# Mutating a nanobody against an ABM domain-containing protein

A strand lysine, which the nanobody meets through both packing and backbone pairing, marks the binding site on this ABM domain-containing protein from Spirochaetota. All structures and changes in binding described here are computed, not measured.

Target sequence: MYVIIVDIIVKDGFEDRYRDAVMIHARTCLSLEESCLRFDVLQAPGDARRFTLCEAYPDEATFMNVHRKTAHFERYLETTTAWVQSKDARTFTRLYPED

Starting nanobody: QVQLVESGGGLVQAGGSLRLSCAASGLTSSDYMAGWFRQAPGKEREFVAAIYFSGRTSYADSVKGRFTISRDNSKNTQYLQMNSLKPEDTAVYYCAAYPFDSGGGGRWRLYWGQGTQVTVSS

Co-folded model of the target and the binder:
């Protein structure tokens, strides 16, 4: 299982707009991508500008060649890029729970 | 590591044109989202333009119809053609990239250049 953790900080004043957009994006991924196995949207307590996404896919190739090339991923980028201050992603092999 | 280097900034009279370039190095693929942002003195950095993996583009309303973003993947270089420049376009312009692969390290981020000054005189 391939897991991606994305840390995002949005510009001040765009917290609600980003929350709404990323929640639609998460629902869209889970609905349209058979291979999107997990998509958690997390917001830091005490800092409404800070979000963390936890996503899971069968493998790196599926993430790179299917998820990142979907029209809805590009639409999400189109909607949110102007609001993002920083974005930092790390990738993992999930050791537990087992597949 | 990923580095972005802007060039082509300078002083130009209102109504003039400039073309900004941004050379990328350290990318393991030419397959990345490219963008430009700008920051005027005393203001927050604002979005200018982006070109996505599909080749689709988006622009801030303030520059739409005057600015054109493009890229040459064979050179890992993106461009911003700025026409009909106005004094309000005066800012430091930053290129940005968000690669679509891990770059071999299991980590990637939104990368930024160091900025190039554009000054539009009336």
């Amino acid at each position: 299982m391939y897991v991606i953790i994305v840390d995002i900080i949005v510009k001040d004043g765009f917290e609600d707009r980003y929350r709404d957009a990323v929640m639609i994006h998460a629902r869209t991924c889970l609905s349209l991508e058979e291979s999107c196995l997990r998509f958690d949207v997390l917001q830091a307590p005490g800092d409404a500008r800070r979000f963390t996404l936890c996503e899971a896919y069968p493998d790196e190739a599926t993430f790179m060649n299917v998820h990142r090339k979907t029209a809805h991923f590009e639409r999400y980028l189109e909607t949110t890029t102007a609001w993002v201050q920083s974005k930092d992603a790390r990738t993992f092999t999930r050791l537990y729970p087992e597949d | 590591q990923v580095q972005l280097v802007e060039s082509g900034g300078g002083l130009v009279q209102a109504g003039g044109s400039l073309r900004l370039s941004c050379a990328a190095s350290g990318l393991t693929s030419s397959d990345y989202m490219a963008g430009w942002f700008r920051q005027a003195p005393g203001k927050e950095r604002e979005f200018v333009a982006a070109i996505y993996f599909s080749g689709r583009t988006s622009y801030a309303d303030s520059v739409k119809g005057r600015f054109t973003i493009s890229r040459d993947n064979s050179k890992n270089t993106q461009y911003l053609q700025m026409n009909s420049l106005k004094p309000e376009d005066t800012a430091v312009y930053y290129c940005a990239a968000y690669p679509f692969d891990s770059g071999g390290g299991g980590r990637w981020r939104l990368y930024w250049g160091q900025g190039t000054q554009v000054t539009v005189s009336s």

Numbering is sequential along each chain and follows no antibody scheme. At the start, the binder's CDR2 lies against the target helix bearing Glu74, Leu77 and Glu78, while CDR3 pairs with the target strand from Lys87 to Thr91.

## Step 1: S30N

S30N, in CDR1, leaves predicted affinity essentially unchanged. Neither serine nor asparagine keeps a lasting contact with the target, and the starting design is retained.

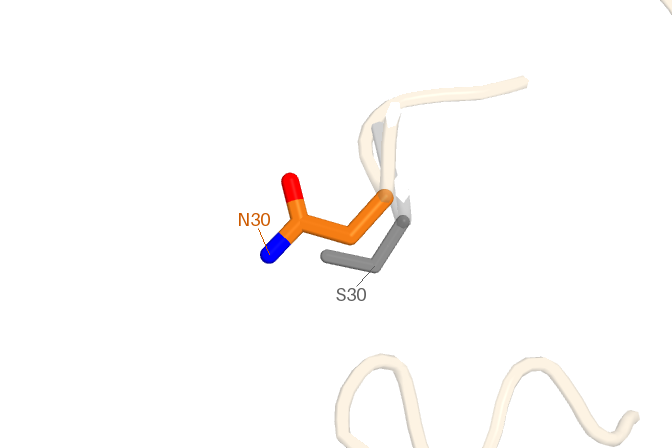
S30N, with the old side chain gray and the new one orange; target residues, blue in close-ups, are too distant to appear. These views use one predicted model apiece and draw its polar contacts as dashes; only those that persist from model to model count as bonds in the text.

## Step 2: Y98D

Y98D, in CDR3, is predicted to stabilize the complex. Tyrosine rests against target Lys87, whereas aspartate forms a salt bridge with it. The charge pairing plausibly explains the gain, although binder Phe100 also picks up contact with target Phe63. This variant becomes the best design so far.

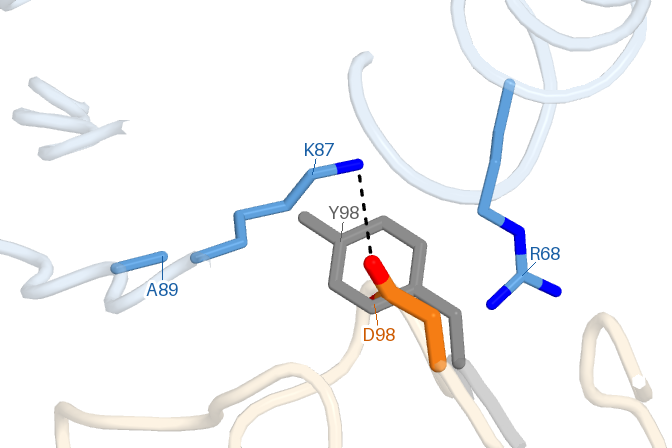
Y98D with target Arg68, Lys87 and Ala89.

## Step 3: S102Y

Predicted affinity falls sharply with S102Y in CDR3. Serine only grazes target Glu60 and Thr91. Tyrosine reaches target Met64, but binder Pro99 loses its backbone hydrogen bond to target Arg68, and binder Phe100 leaves target Phe63. The bulky ring may displace the loop, and serine stays.

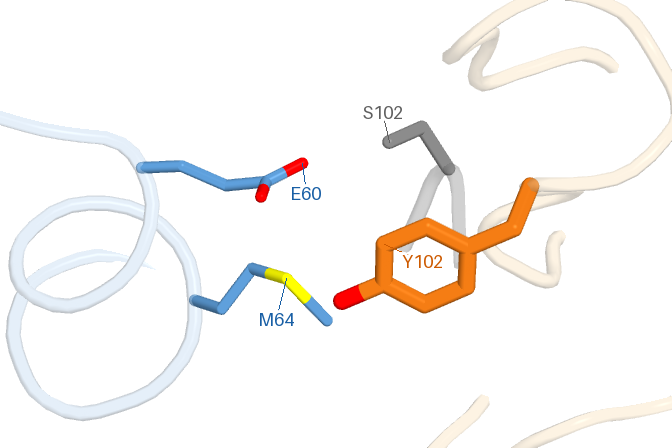
S102Y with target Glu60 and Met64, the old binder overlaid on the new pose.

## Step 4: W108Y

W108Y, in CDR3, is predicted to be highly damaging and is dropped. Tryptophan nestles among target Ile4, Phe63, Ala89 and Thr91. Tyrosine keeps the backbone pairing with Ala89 and hydrogen-bonds to target Glu60, but packs only against Thr91. The polar bond apparently cannot replace the lost hydrophobic contact.

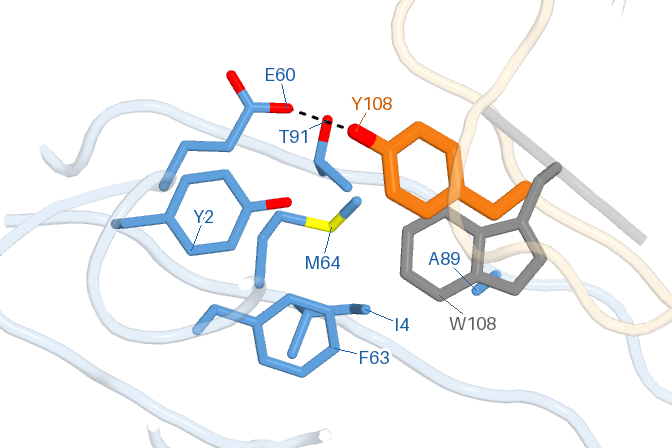
W108Y among target Ile4, Glu60, Phe63, Ala89 and Thr91.

## Step 5: W108F

W108F is expected to reduce affinity greatly. Phenylalanine preserves the contacts with target Phe63 and Ala89 but misses Ile4 and Thr91. Taken with the tyrosine result, this suggests that the pocket needs the full size of the indole, so tryptophan remains.

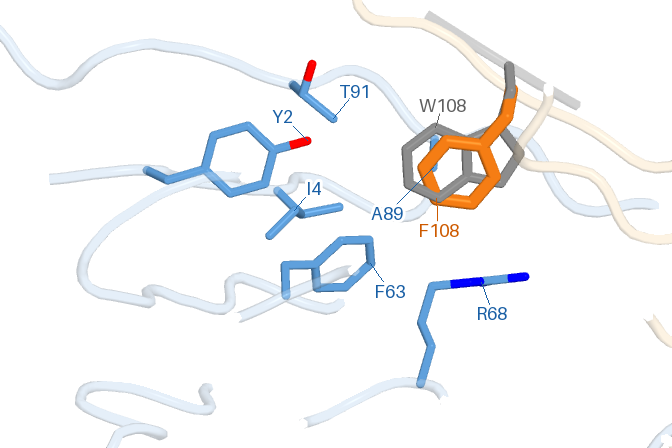
W108F among target Ile4, Phe63, Ala89 and Thr91.

## Step 6: Y52L/F53L/L110I

Y52L/F53L/L110I is predicted to be tolerated, without a gain, and is not adopted. In CDR2, Leu52 retains target Glu74 and Glu78 but loses Leu77, while Leu53 retains target Arg68 but loses Phe73. In CDR3, Ile110 meets target Lys87 just as leucine does. Aliphatic side chains seem adequate in this combination.

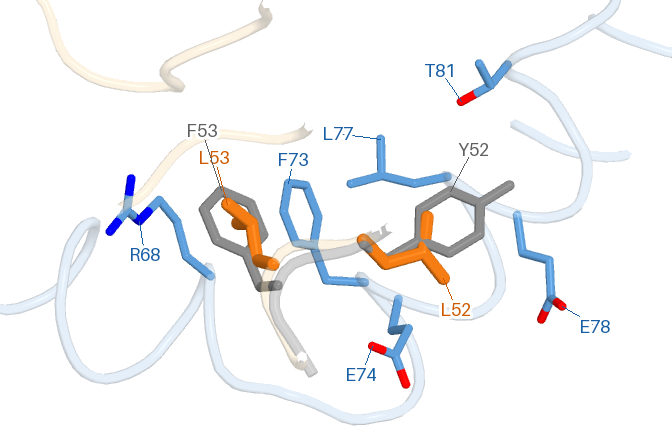
Y52L/F53L with target Arg68, Phe73, Glu74, Leu77 and Glu78.

## Step 7: Y52R

Y52R is predicted to destabilize the complex severely. Arginine forms a salt bridge with target Glu74 but gives up tyrosine's packing against Leu77 and Glu78, and the nanobody shifts. Despite its acidic residues, this part of the helix appears to prefer an uncharged packing partner. Tyrosine is kept.

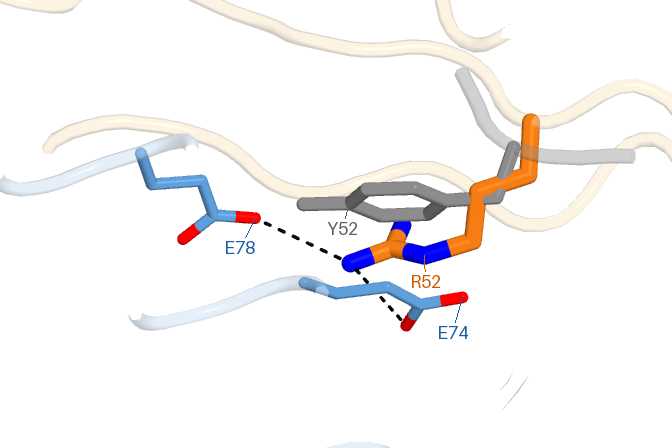
Y52R with target Glu74 and Glu78, the old binder overlaid on the new pose.

## Step 8: R109Q

Predicted affinity holds steady with R109Q in CDR3. Glutamine lies against target Asp88, as arginine does, and adds a hydrogen bond to it. The positive charge thus seems dispensable here, but the mutation is not carried forward.

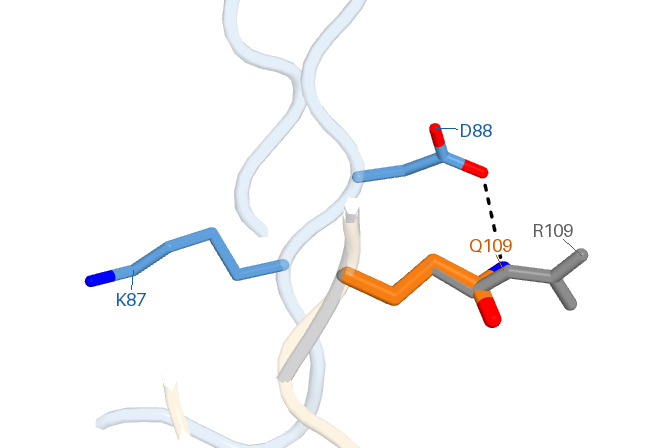
R109Q with target Lys87 and Asp88.

## Step 9: S54R/F100D/G106Q

S54R/F100D/G106Q underperforms by a wide margin in silico and is discarded. In CDR2, Arg54 trades serine's side-chain hydrogen bond to target Glu74 for one to the target Lys69 backbone. In CDR3, Gln106 preserves pairing with target Thr91, but Asp100 forfeits phenylalanine's packing against target Phe63, Arg68, Phe73 and Leu77. Placing a charge at that largely hydrophobic patch is a likely cost, though it is not tested alone.

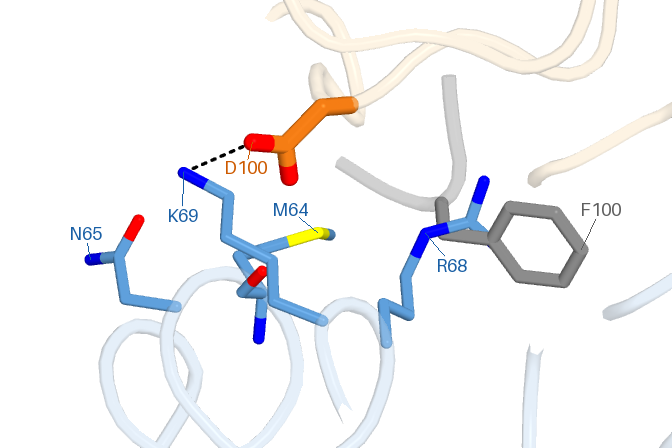
F100D with target Met64, Asn65, Arg68 and Lys69, the old binder overlaid on the new pose.

## Step 10: Y52K/S54R/R109N

Predicted affinity drops steeply with Y52K/S54R/R109N, which is set aside. The original residues touch target Glu74, Leu77, Glu78 and Asp88, but the variant cannot be placed reliably, so contacts cannot explain the result. Binder Lys52 is a suspect only by analogy with Y52R.

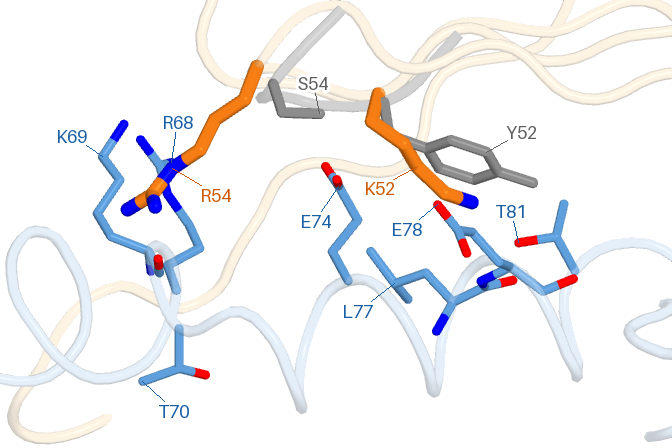
Y52K/S54R overlaid on the earlier design's pose, with target Lys69, Glu74, Leu77 and Glu78.

## Step 11: R56N

R56N, in CDR2, is predicted to be neutral. Arginine leans on target Glu74 and forms a salt bridge with Glu78, whereas asparagine hydrogen-bonds to Glu74. Either the bridge contributes little or the new bond offsets its loss. The best design so far still carries only Y98D.

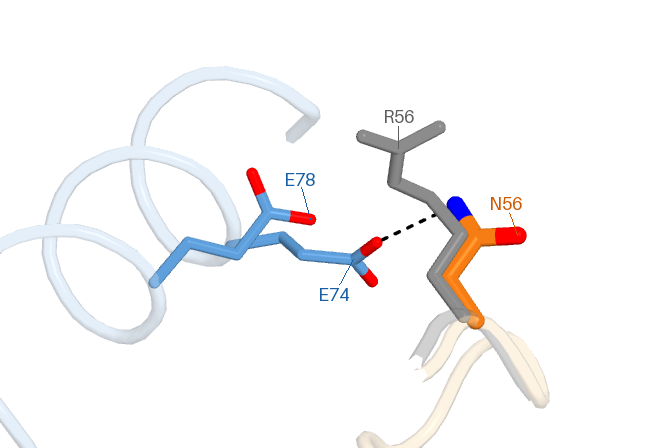
R56N with target Glu74 and Glu78.

## Step 12: Y52R/R56H/D98Q

Y52R/R56H/D98Q is expected to reduce affinity substantially and is not kept. The nanobody shifts, with Arg52 moving to target Lys69 and His56 only brushing target Glu74. Binder Gln98 makes a hydrogen bond to target Lys87 in place of the salt bridge. Given its effect alone, Y52R could account for the decline, though the others may contribute.

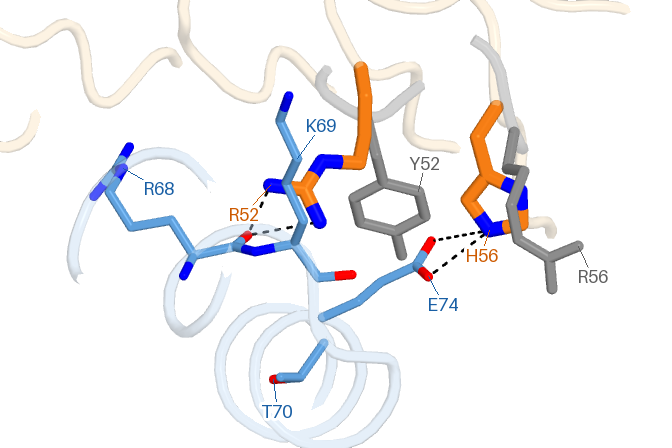
Y52R/R56H with target Arg68, Lys69, Thr70 and Glu74, the old binder overlaid on the new pose.

## Step 13: S54R/W108K/R109W

S54R/W108K/R109W is predicted to destabilize the complex markedly and is rejected. Binder Arg54 again reaches the target Lys69 backbone, but the pose changes and neither Lys108 nor Trp109 stays in contact. The pocket packing and the pairing with target Ala89 both disappear. This fits the earlier sensitivity of binder Trp108 without isolating it.

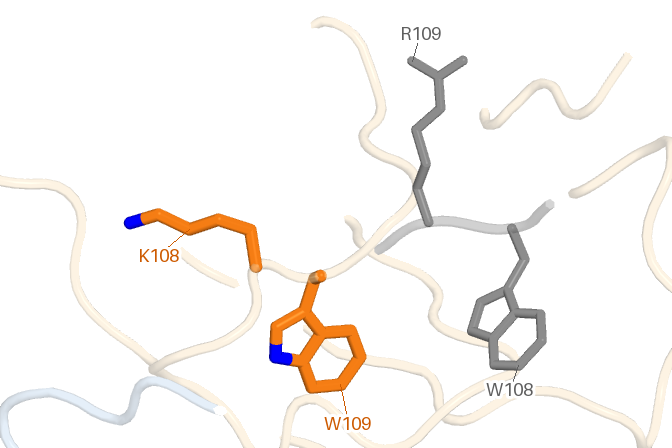
W108K/R109W, the old binder overlaid on the new pose, with no target residue near enough to draw.

## Step 14: Y52I/S54F/D101N

Y52I/S54F/D101N roughly matches the best design so far in silico and does not replace it. In a shifted pose, Ile52 retains only target Glu74, while Phe54 exchanges hydrogen bonds to that residue for packing against target Asn65, Arg68 and Lys69. In CDR3, Asn101 removes a like-charge approach to target Glu60 and hydrogen-bonds to it and to target Tyr2. Gains and losses may cancel.

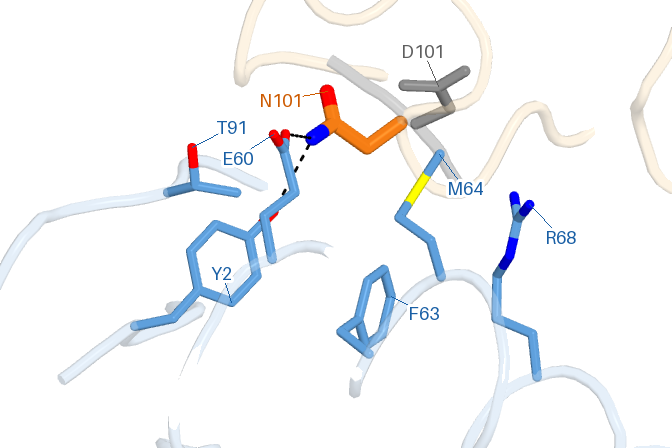
D101N with target Tyr2, Glu60 and Met64.

## Step 15: S58N

S58N, in CDR2, makes little difference to predicted affinity. Serine scarcely reaches target Glu78, while asparagine hydrogen-bonds to its backbone. Such a bond may merely replace one to water, and serine is retained.

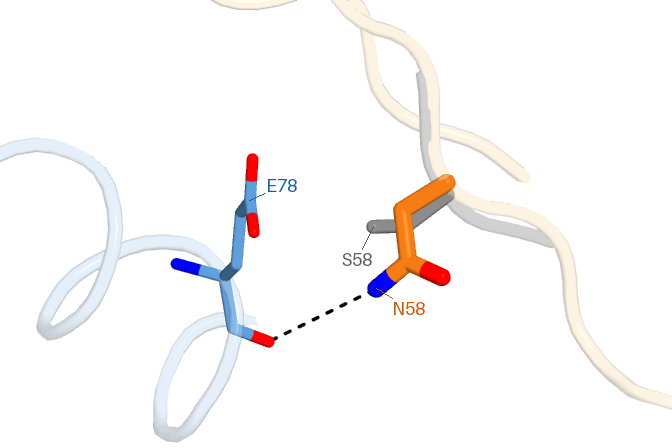
S58N with target Glu78.

## Step 16: Y52K/R107K/L110P

Y52K/R107K/L110P is predicted to be very damaging and is abandoned. No dependable pose emerges, so any explanation is tentative. Lys52 again puts a positive charge where tyrosine meets the helix, and Lys107 replaces an arginine bridged to target Asp88. Proline lacks an amide hydrogen and could disrupt the backbone pairing of binder Leu110 with target Lys87.

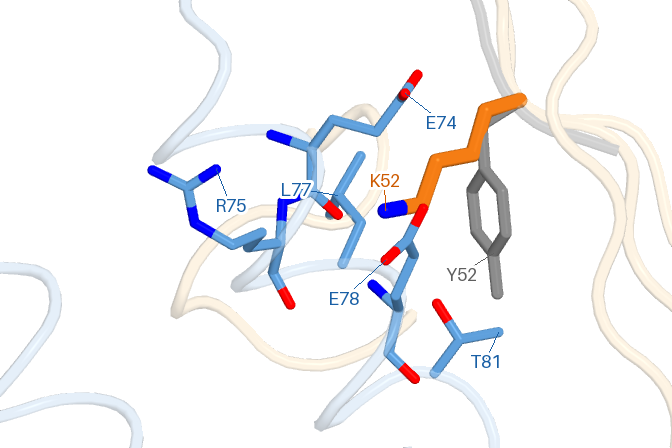
Y52K overlaid on the earlier design's pose, with target Glu74, Leu77, Glu78 and Thr81.

## Step 17: S30N/D98Y/P99A

S30N/D98Y/P99A is expected to enhance affinity and becomes the best design so far. Asn30 remains out of contact, the restored Tyr98 packs against target Lys87 in place of the salt bridge, and Ala99 in CDR3 loses proline's backbone hydrogen bond to target Arg68.

These local changes do not explain the gain. The nanobody also shifts: its framework Phe37 takes over target Thr81 and Ala82 from binder Phe47, and binder Glu44 meets target Phe14. Removing proline may let CDR3 settle better in this orientation. Similar framework contacts arise without benefit in steps 7, 12 and 14, however, so the shift alone seems insufficient.

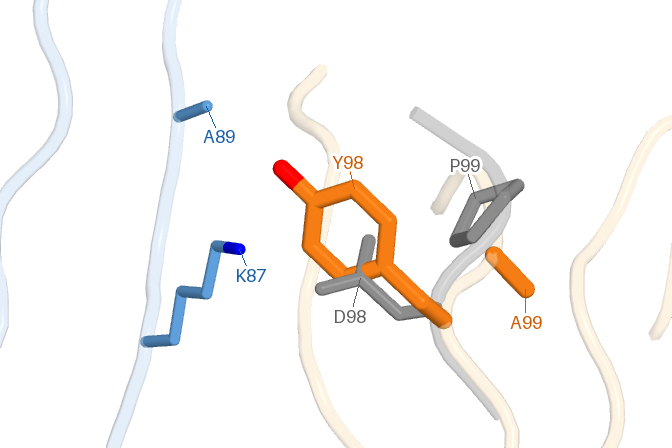
D98Y/P99A with target Lys87 and Ala89.

## Step 18: R107H/R109K/L110Y

Predicted affinity falls heavily with R107H/R109K/L110Y, all in CDR3, and the variant is dropped. His107 and Lys109 lose the salt bridges that both arginines now make with target Asp88. Tyr110 still touches target Lys87 but loses leucine's backbone pairing with it and its packing against target Thr81 and Val84. The pose shifts, probably reflecting a loosened hold on the strand, though no single mutation can be blamed.

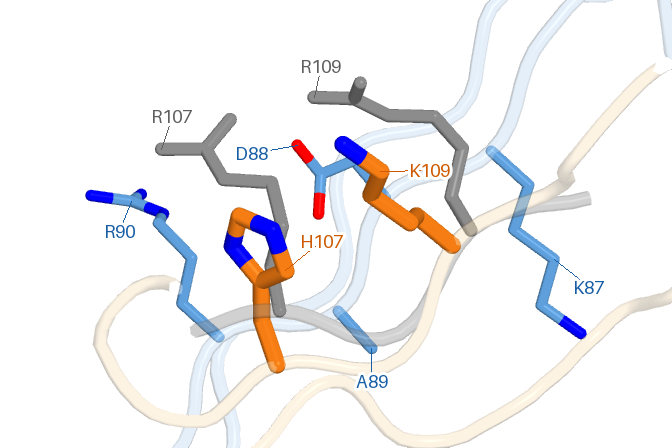
R107H/R109K with target Lys87, Asp88, Ala89 and Arg90.

## The final design: S30N/P99A

The best design overall comes from step 17. It far outperforms the start in silico, and its interface is predicted with confidence.

Final sequence: QVQLVESGGGLVQAGGSLRLSCAASGLTSNDYMAGWFRQAPGKEREFVAAIYFSGRTSYADSVKGRFTISRDNSKNTQYLQMNSLKPEDTAVYYCAAYAFDSGGGGRWRLYWGQGTQVTVSS

Because position 98 returns to tyrosine, only S30N and P99A remain. S30N alone is predicted to be neutral, which points toward P99A, although that mutation is never tested by itself.

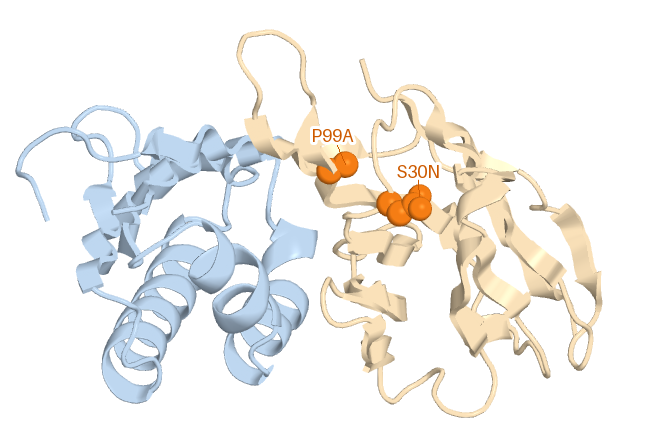
The final complex, with the target pale blue, the binder pale orange and side chains that differ from the start as orange spheres.

## What this target wants from a binder

The predictions favor a CDR3 that pairs with the target strand, through binder Trp108 at target Ala89 and binder Leu110 at target Lys87. Position 108 calls for tryptophan, since even other aromatics fall well short. Position 110 suits leucine or isoleucine. Binder Arg107 and Arg109 complement target Asp88, though glutamine is tolerated at 109 in an earlier design. Binder position 98 can meet target Lys87 with aspartate or tyrosine: aspartate leads beside Pro99, but the best combination has Tyr98 with Ala99.

Along the target helix, the predictions favor tyrosine or an aliphatic residue at binder position 52, with framework Phe37 covering target Thr81 and Ala82. Binder positions 56 and 58 accept asparagine without benefit.

The predictions argue against a positive charge at binder position 52 and a bulky ring at 102. Less certainly, because they appear only in combinations, aspartate at 100 and proline or tyrosine at 110 are also best avoided.